Engineer: Burying a charged group costs it its water, so how does an antibody grip strands and loops where carboxylates sit among hydrophobic side chains? The target is the sensor protein CitS from Halalkalibacterium halodurans.

Its sequence: AQTHEFSNKLNTISGFLQLGKIDEAVDFIQKERKIQQEWIHFFIERVNDPTVSAVLLGKISQAQELGIDVDIDPSSQLLTPLQERQQELLVTMIGNLLENAFDALLASGIENKKIYISFTDMGDDFIFEVEDNGPGIPPQLMESIFEEGFSTKEGTHRGFGLALVKKAVHELGGAIFLEEGELGGACFVLTIPKHE

The starting Fv: VH: EVQLVESGGGLVQPGGSLRLSCAASGFTFSNYAIHWVRQAPGKGLEWVARISWSGGYTRYADSVKGRFTISADTSKNTAYLQMNSLRAEDTAVYYCARGGFRYPLDYWGQGTLVTVSS VL: DIQMTQSPSSLSASVGDRVTITCRASQSIYKYVAWYQQKPGKAPKLLIYAASSLESGVPSRFSGSRSGTDFTLTISSLQPEDFATYYCQQYYSWPLTFGQGTKVEIK

This is the structural model for those sequences.
């Protein structure tokens, strides 16, 4: 995933240069470099798993391209080693939760699109939270959004990726919850036991 | 060894101010939050405020919002609770406690008494 | 705000008794409940976190459980040092909230 994102960025730079758009290429490099450096320092200090770091960095880049502001709680950490299966499934779950938030925000009329990410390993569980300031989920749909193939006319695809997340987290003995967020949108919380 | 030591409590008149300190040691500060929890005499526990140790995120109970300010100085390993416009109902033992994002309050200080009385 | 309704407010029991204290959350909070013990003149001490996980150094006679929004602290065989007030606390959302406490008195 990190290598694929890097190749896409190189292609973008090459495209600007081939079109003679030197200023645009320089702006792109400076913007990516500054954002990447700030986030890279955060992830070096706070996240020991390079695969999880890569998916988060990739999704932050994608959010920026979509005009979505992403924040991570500065006390977040993931320093406890992940078992191979935990890593594989967590990466899938993080990716799907963030894609779900992107889809909800892009389908909304909200101008100031925002996602808040929090995660921790300080207890017996790995805990990962994704909150958006989008339209949220009506209470009567809260069980239905985890069904495979779920969709609404509002253009959200929350249910398809969320069904995969629910299956993955249950394989790890954990759970996923939908909660009211402080941003007024949906707040999805993953919990994964470190052992058992 | 994790230690939290509160100081700065005392007697103060209504409308007055006090600053409490919580000296912390024995843990990696950037991975935790510091909370203040108070207990009025003979009453239960009431959460007051929290700050991530890095200083980025604060939260306050509605009863103290606008009057109390939580802060941290990582170079001194100390968190502070600035209490302004004190009222009789702010009389309590004030504890500092260590926590984290969706993590329990696992270590507590011994508390410092604040009395607000004429 | 999430209310934590704790019962009973007090109880008396003999050494060796099984003691059960309950706490109900006003909404779903998953397992983000802690139980604290507080002895007179002392700070609270964490006993149970995540509804059922025993904090290090806490005797195994203490246990916690969850059924939906109902949470239970159980002391399987009460000891003289268990005379204290017990609080449940949710740490799911801000503001953090505590139950009103249960005072356990030993006959």
């Amino acid at each position: 995933a990190q290598t694929h994102e890097f190749s896409n960025k190189l292609n973008t730079i090459s495209g600007f240069l081939q079109l003679g758009k030197i200023d645009e290429a320089v702006d792109f490099i400076q913007k990516e470099r500054k954002i990447q450096q700030e986030w890279i320092h955060f992830f070096i200090e706070r996240v020991n798993d390079p695969t999880v770091s890569a998916v988060l960095l990739g999704k932050i880049s994608q959010a920026q391209e979509l005009g979505i502001d992403v924040d991570i709680d500065p006390s977040s950490q993931l320093l406890t080693p992940l078992q191979e299966r935990q890593q594989e499934l967590l990466v899938t779950m993080i990716g799907n939760l963030l894609e779900n938030a992107f889809d909800a925000l892009l389908a909304s009329g909200i101008e100031n699109k925002k996602i808040y990410i929090s995660f921790t390993d300080m207890g017996d569980d790995f805990i990962f939270e994704v909150e958006d300031n989008g339209p949220g989920i009506p209470p009567q749909l809260m069980e239905s959004i985890f069904e495979e193939g779920f969709s609404t006319k509002e253009g959200t695809h929350r249910g398809f990726g969320l069904a995969l997340v629910k299956k993955a987290v249950h394989e790890l003995g954990g759970a996923i919850f939908l909660e009211e967020g402080e941003l007024g949108g949906a707040c999805f919380v993953l919990t994964i036991p470190k052992h058992e | 060894e994790v230690q939290l030591v509160e100081s700065g409590g005392g007697l103060v008149q209504p409308g007055g101010s006090l600053r409490l300190s919580c000296a912390a040691s024995g843990f990696t500060f950037s991975n935790y939050a510091i909370h203040w929890v108070r207990q009025a005499p003979g009453k239960g526990l009431e959460w007051v405020a929290r700050i991530s140790w890095s200083g980025g995120y604060t939260r306050y109970a509605d009863s103290v919002k606008g009057r109390f300010t939580i802060s941290a100085d990582t170079s001194k390993n100390t968190a502070y609770l600035q209490m302004n416009s004190l009222r009789a109902e702010d009389t309590a033992v004030y504890y500092c406690a260590r926590g984290g994002f969706r993590y329990p309050l696992d270590y507590w200080g011994q508390g410092t008494l604040v009395t607000v009385s004429s | 705000d999430i209310q934590m309704t704790q019962s009973p407010s007090s109880l008396s029991a003999s050494v060796g008794d099984r003691v059960t204290i309950t706490c109900r959350a006003s909404q779903s909070i998953y397992k983000y409940v802690a139980w604290y013990q507080q002895k007179p003149g002392k700070a609270p001490k964490l006993l149970i976190y995540a509804a059922s996980s025993l904090e290090s150094g806490v005797p195994s006679r203490f246990s916690g459980s969850r059924s939906g929004t109902d949470f239970t602290l159980t002391i399987s065989s009460l000891q003289p040092e268990d005379f204290a007030t017990y609080y449940c606390q949710q740490y799911y959302s801000w503001p953090l909230t505590f139950g009103q406490g249960t005072k356990v008195e030993i006959k």

Analyst: Every structure and outcome here is computed, and nothing is measured at the bench. Binder residues are called heavy or light and numbered sequentially along each chain. Each trial alters the parent, the best design so far. The starting Fv has no reliable pose.

Engineer: Does swapping heavy serine 54 to arginine and light lysine 31 to serine enhance binding?

Analyst: Yes, predicted binding improves, and this becomes the parent. A pose emerges, with heavy Arg54 against target Trp39 and Asp71. Light Ser31 rests on target Gly123 and Asp124, hydrogen bonding to the latter. Either swap could be responsible.

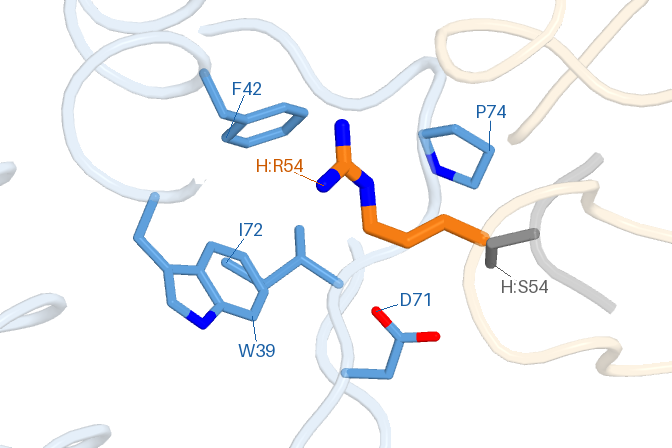
Heavy serine 54 to arginine near target Trp39 and Asp71, with the old binder overlaid on the new pose, old side chain gray, new orange and target blue. The close-ups each come from a single predicted structure, whose polar contacts are dashed; the text counts only contacts that most of the models share.

Engineer: Rate heavy arginine 54 to serine, light alanine 50 to tyrosine and light glutamate 55 to glutamine: helps, hurts or neutral?

Analyst: Hurts, by prediction, so the parent stays. The pose becomes uncertain. Light Ala50 grazes target Met122 in the parent, and tyrosine might crowd that spot, but no swap is isolated.

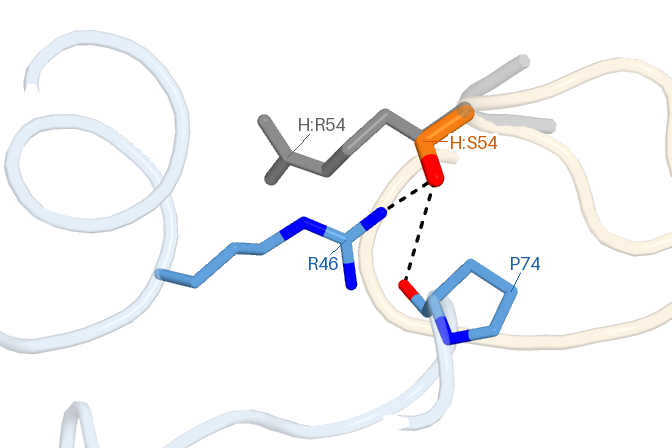
Heavy arginine 54 to serine near target Arg46 and Pro74, old binder overlaid on the new pose.

Engineer: How do heavy asparagine 31 to arginine and heavy arginine 54 to serine alter the interaction?

Analyst: The modelled interaction is diminished, and neither is kept. Heavy Asn31 hydrogen bonds to target Glu45 and makes a backbone bond with target Arg46, whose charge might repel an arginine. Without a dependable new pose, that remains a guess.

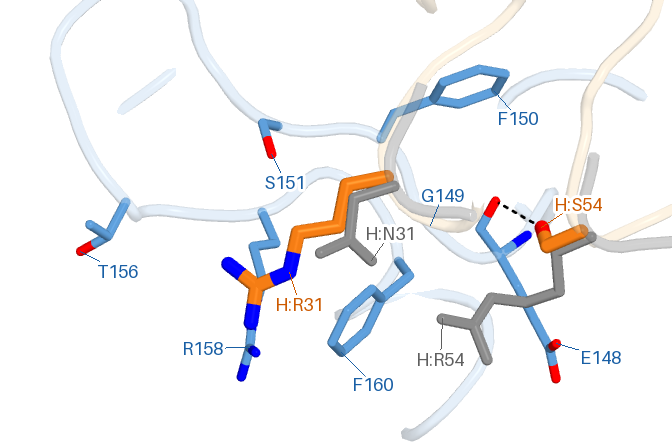
Heavy asparagine 31 to arginine and arginine 54 to serine near target Glu148 and Phe150, old binder overlaid on the new pose.

Engineer: With heavy asparagine 31 to aspartate and heavy alanine 33 to histidine, how does binding compare with the parent's?

Analyst: It is predicted to be far tighter, and both carry forward. Heavy His33 reaches target Asp73, packing and hydrogen bonding where alanine makes no lasting contact. Heavy Asp31 gives up the asparagine's bonds. Nearby, heavy Ser52 bonds to target Asp73 and heavy Tyr57 to target Asp71, while heavy Arg50 loses its salt bridge to Asp73. Histidine looks the likelier contributor.

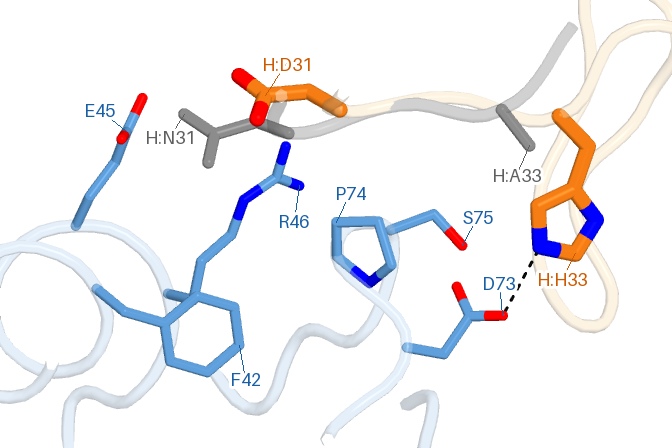
Heavy asparagine 31 to aspartate and alanine 33 to histidine near target Arg46 and Asp73.

Engineer: Is binding enhanced by heavy serine 30 to tryptophan, aspartate 31 to phenylalanine, threonine 58 to asparagine, arginine 102 to asparagine and tyrosine 103 to methionine?

Analyst: No, predicted binding falls sharply, and the parent stands. No clear pose remains. The swaps remove heavy Arg102, which pairs with target Glu129, and heavy Tyr103, which lies on target Met122. Those losses may matter, as may the added bulk at heavy 30 and 31.

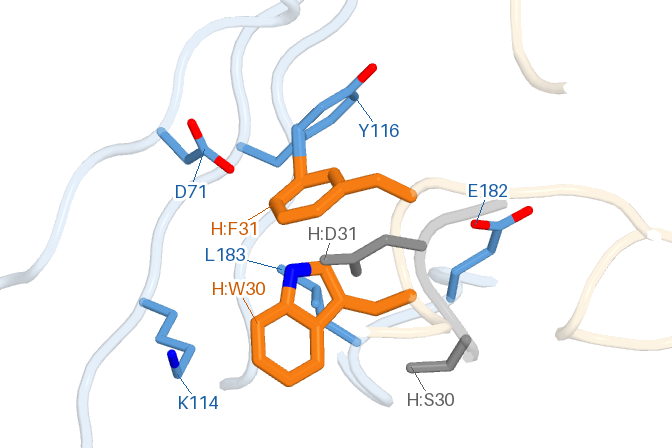
Heavy serine 30 to tryptophan and aspartate 31 to phenylalanine near target Tyr116 and Glu182, old binder overlaid on the new pose.

Engineer: How would you rate heavy aspartate 31 to asparagine, heavy arginine 54 to serine and light glutamate 55 to glutamine?

Analyst: Neutral in the prediction, so none is kept. Heavy Asn31 regains the backbone bond with target Arg46, heavy Ser54 meets target Pro74 as arginine does, and light 55 stays out of contact. Heavy Asp31 seems dispensable, which supports heavy His33 as the source of the earlier gain.

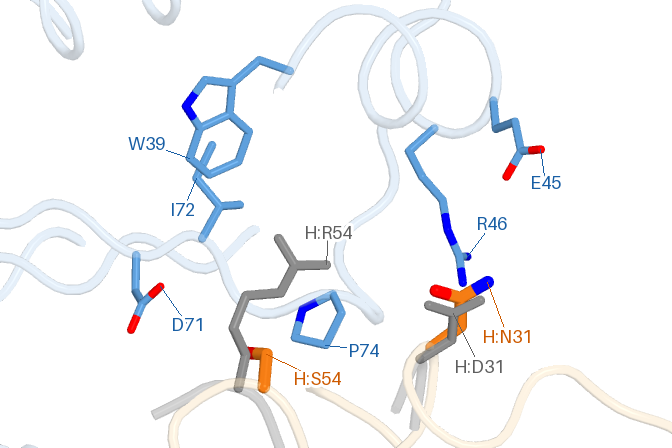
Heavy arginine 54 to serine and aspartate 31 to asparagine near target Arg46 and Pro74.

Engineer: What do those same swaps do alongside light tyrosine 91 to histidine and light leucine 96 to tyrosine?

Analyst: The computed interaction is enhanced, and all five enter the parent. Heavy Ser54 hydrogen bonds to target Asp71, and heavy Tyr103 to target Gln77 and the Ser75 backbone. The added pair makes the difference from the previous trial, yet light His91 only brushes target Met122 and light Tyr96 has no stable contact. They may act by repositioning neighboring loops.

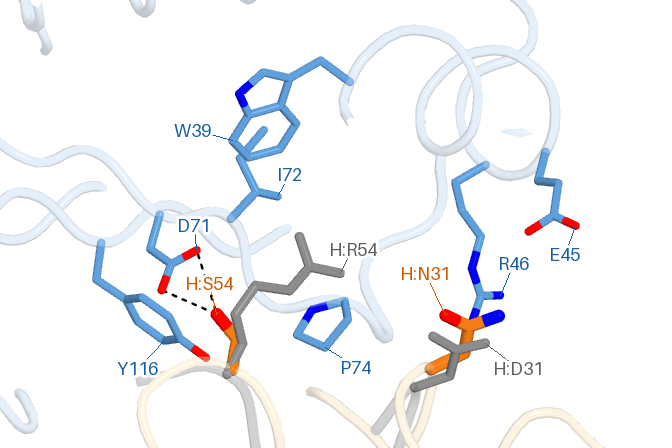
Heavy arginine 54 to serine and aspartate 31 to asparagine near target Arg46, Asp71 and Pro74.

Engineer: Describe binding with heavy tryptophan 53 to proline, light glutamine 55 to glutamate and light tryptophan 94 to arginine.

Analyst: It is predicted to match the parent, which stays. Light Arg94 forms salt bridges with target Glu129 and Glu182, where tryptophan only skims Glu182; the other two positions stay clear. The cost of stripping water from those charges may cancel the benefit.

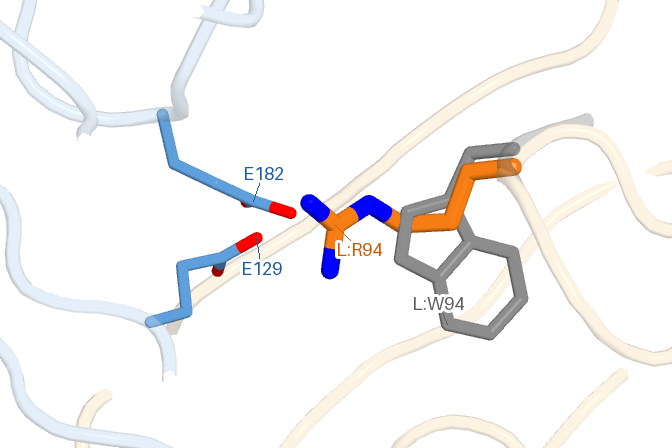
Light tryptophan 94 to arginine near target Glu129 and Glu182.

Engineer: Do heavy tyrosine 103 to tryptophan and light tyrosine 96 to arginine enhance binding?

Analyst: No, modelled binding is unaltered, and neither is kept. Heavy Trp103 still covers target Ser75 and Met122 but lacks tyrosine's hydrogen bonds, suggesting that packing matters more here. Light 96 remains off the target.

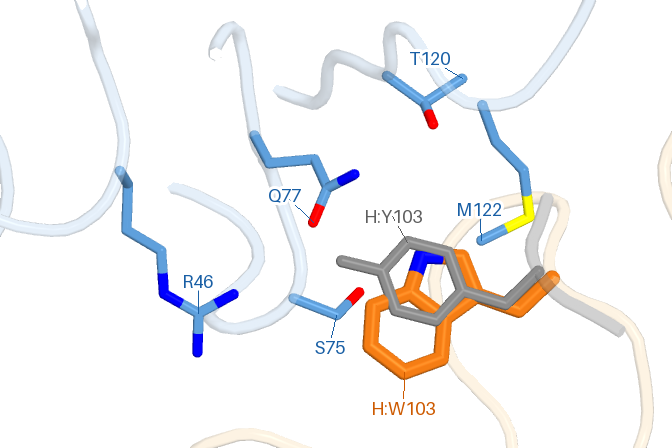
Heavy tyrosine 103 to tryptophan near target Ser75, Gln77 and Met122.

Engineer: Does heavy tyrosine 103 to tryptophan with light serine 53 to histidine help, hurt or neither?

Analyst: Neither, by prediction, so the parent holds. Tryptophan again keeps the packing without the bonds. Light His53 just reaches target Asp124, and heavy His33 adds a bond to target Ser75, for no net gain.

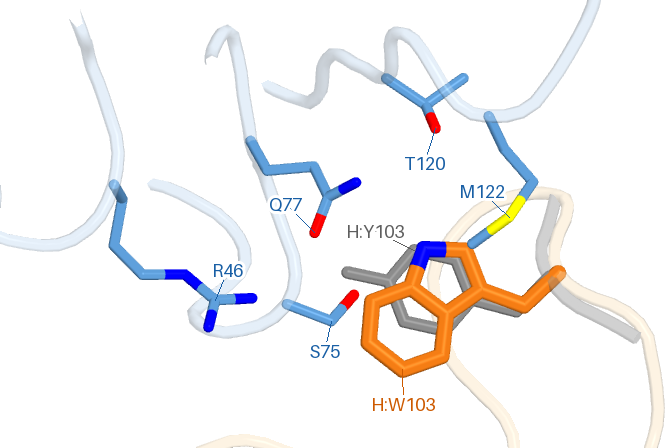
Heavy tyrosine 103 to tryptophan near target Ser75, Thr120 and Met122.

Engineer: State how light tyrosine 30 to glutamine alters the interaction.

Analyst: It leaves the predicted interaction about the same and is dropped. Glutamine retains the contact with target Asp125 but loses Thr191. Light Tyr92 picks up target Phe177 and Thr191, perhaps compensating for the missing ring.

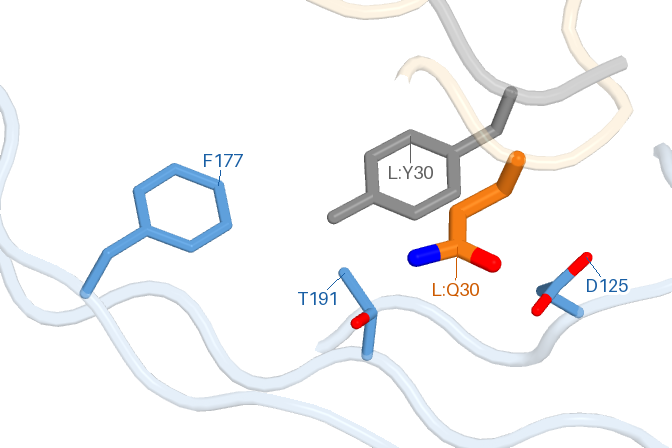
Light tyrosine 30 to glutamine near target Asp125, Phe177 and Thr191.

Engineer: How do heavy glycine 55 to histidine, heavy tyrosine 103 to tryptophan and light glutamine 55 to glutamate compare with the parent?

Analyst: Expected binding is much the same, so the parent remains. Heavy His55 packs against target Asp71 and hydrogen bonds to it, contacts glycine lacks here, while heavy Trp103 forgoes tyrosine's bonds. Light 55 still touches nothing consistently.

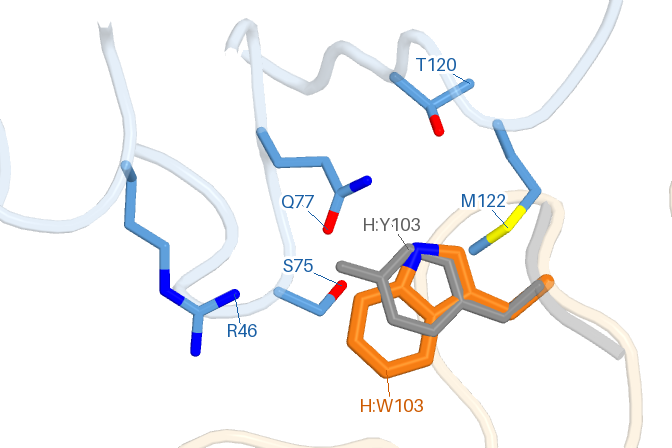
Heavy tyrosine 103 to tryptophan near target Arg46, Ser75 and Met122.

Engineer: Do heavy tryptophan 53 to proline, glycine 55 to arginine and tyrosine 103 to tryptophan enhance binding?

Analyst: Yes, predicted binding improves, giving a new parent. Heavy Arg55 adds packing and a salt bridge at target Asp71. Heavy Pro53 makes no regular contact, and heavy Trp103 lies on target Ser75 and Met122. Both also occur in neutral trials, which points toward arginine, though the combination may matter.

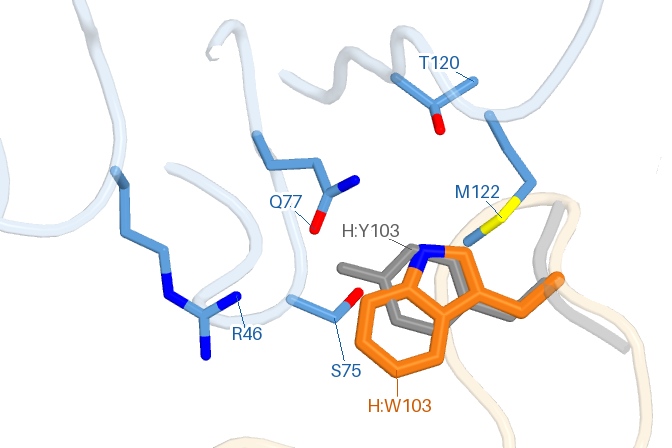
Heavy tyrosine 103 to tryptophan near target Ser75, Gln77 and Met122.

Engineer: Rate heavy arginine 55 to glycine, heavy leucine 105 to phenylalanine and light tyrosine 96 to leucine.

Analyst: That hurts slightly in the prediction and is discarded. Glycine loses the salt bridge and scarcely reaches target Asp71, a plausible cause. The other positions lack steady contacts before and after, though indirect effects are possible.

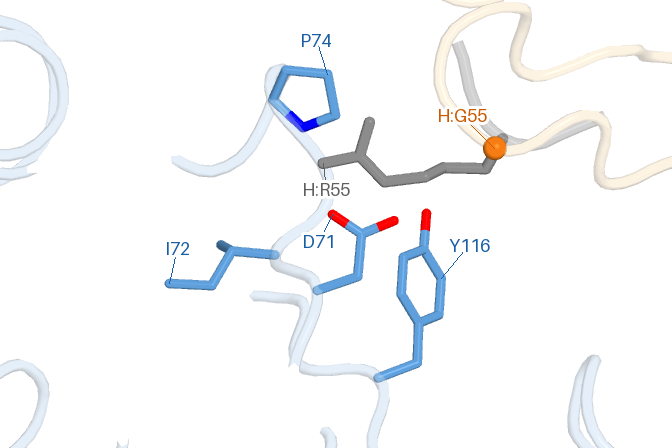
Heavy arginine 55 to glycine near target Asp71 and Tyr116.

Engineer: How do heavy phenylalanine 101 to tyrosine and light serine 28 to arginine affect the interaction?

Analyst: The computed interaction is essentially unaltered, so the parent stays. Heavy Tyr101 preserves the ring's broad packing and adds a hydrogen bond to target Glu129, while light Arg28 newly meets target Phe177. Extra contacts need not bring a gain.

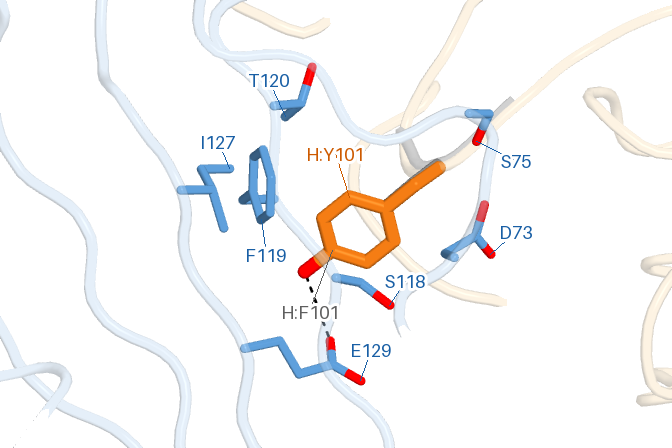
Heavy phenylalanine 101 to tyrosine near target Ser118, Ile127 and Glu129.

Engineer: Describe binding with heavy arginine 55 to histidine, heavy phenylalanine 101 to tyrosine and light tyrosine 96 to arginine.

Analyst: It is predicted to be slightly tighter than the parent's, and the swaps are kept. Heavy His55 trades the salt bridge for packing across target Asp71 and Tyr116. Heavy Tyr101 again bonds to target Glu129, and light Arg96 has no persistent contact. Each also occurs in a neutral trial, so none earns sole credit.

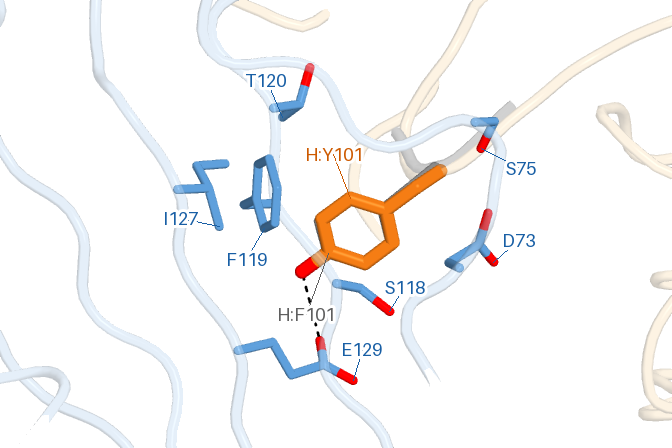
Heavy phenylalanine 101 to tyrosine near target Ser75, Thr120 and Glu129.

Engineer: Which design is best overall?

Analyst: That last one, with a confidently modelled interface and far better predicted binding than the start. It carries heavy His33, Pro53, His55, Tyr101 and Trp103, plus light Ser31, Gln55, His91 and Arg96.

Its sequence: VH: EVQLVESGGGLVQPGGSLRLSCAASGFTFSNYHIHWVRQAPGKGLEWVARISPSHGYTRYADSVKGRFTISADTSKNTAYLQMNSLRAEDTAVYYCARGGYRWPLDYWGQGTLVTVSS VL: DIQMTQSPSSLSASVGDRVTITCRASQSIYSYVAWYQQKPGKAPKLLIYAASSLQSGVPSRFSGSRSGTDFTLTISSLQPEDFATYYCQQHYSWPRTFGQGTKVEIK

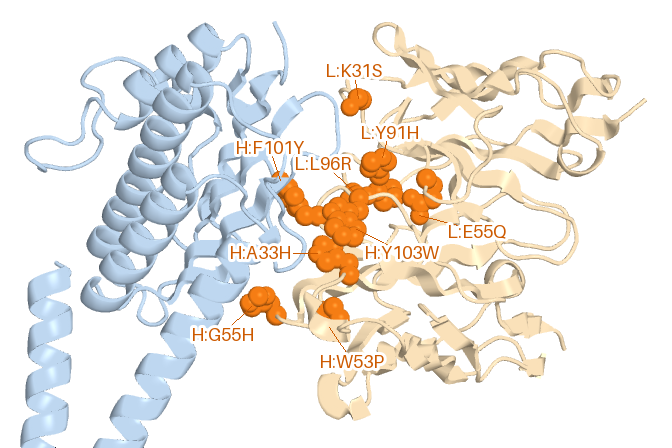
The final complex, target pale blue and binder pale orange, with side chains that differ from the start as orange spheres.

Engineer: What does this target want from a binder?

Analyst: The predictions favor aromatic packing surrounded by partners for the target's carboxylates. Phenylalanine or tyrosine at heavy 101 covers target Ser118 to Thr120 and Ile127, while tyrosine or tryptophan at heavy 103 covers target Met122. Light Tyr32, Tyr49 and Tyr92 extend that patch.

Around it, they favor histidine at heavy 33 for target Asp73, arginine or histidine at heavy 55 for target Asp71, and a small polar residue at light 31 for target Asp124. Heavy Arg102 pairs with target Glu129 and Glu179, and heavy Arg50 and Arg59 with target Glu182.

They disfavor replacing heavy Arg102 and the ring at heavy 103 while adding bulk at heavy 30 and 31. Arginine at heavy 31, tyrosine at light 50 and a return to glycine at heavy 55 also look best avoided, although each is judged only alongside other swaps.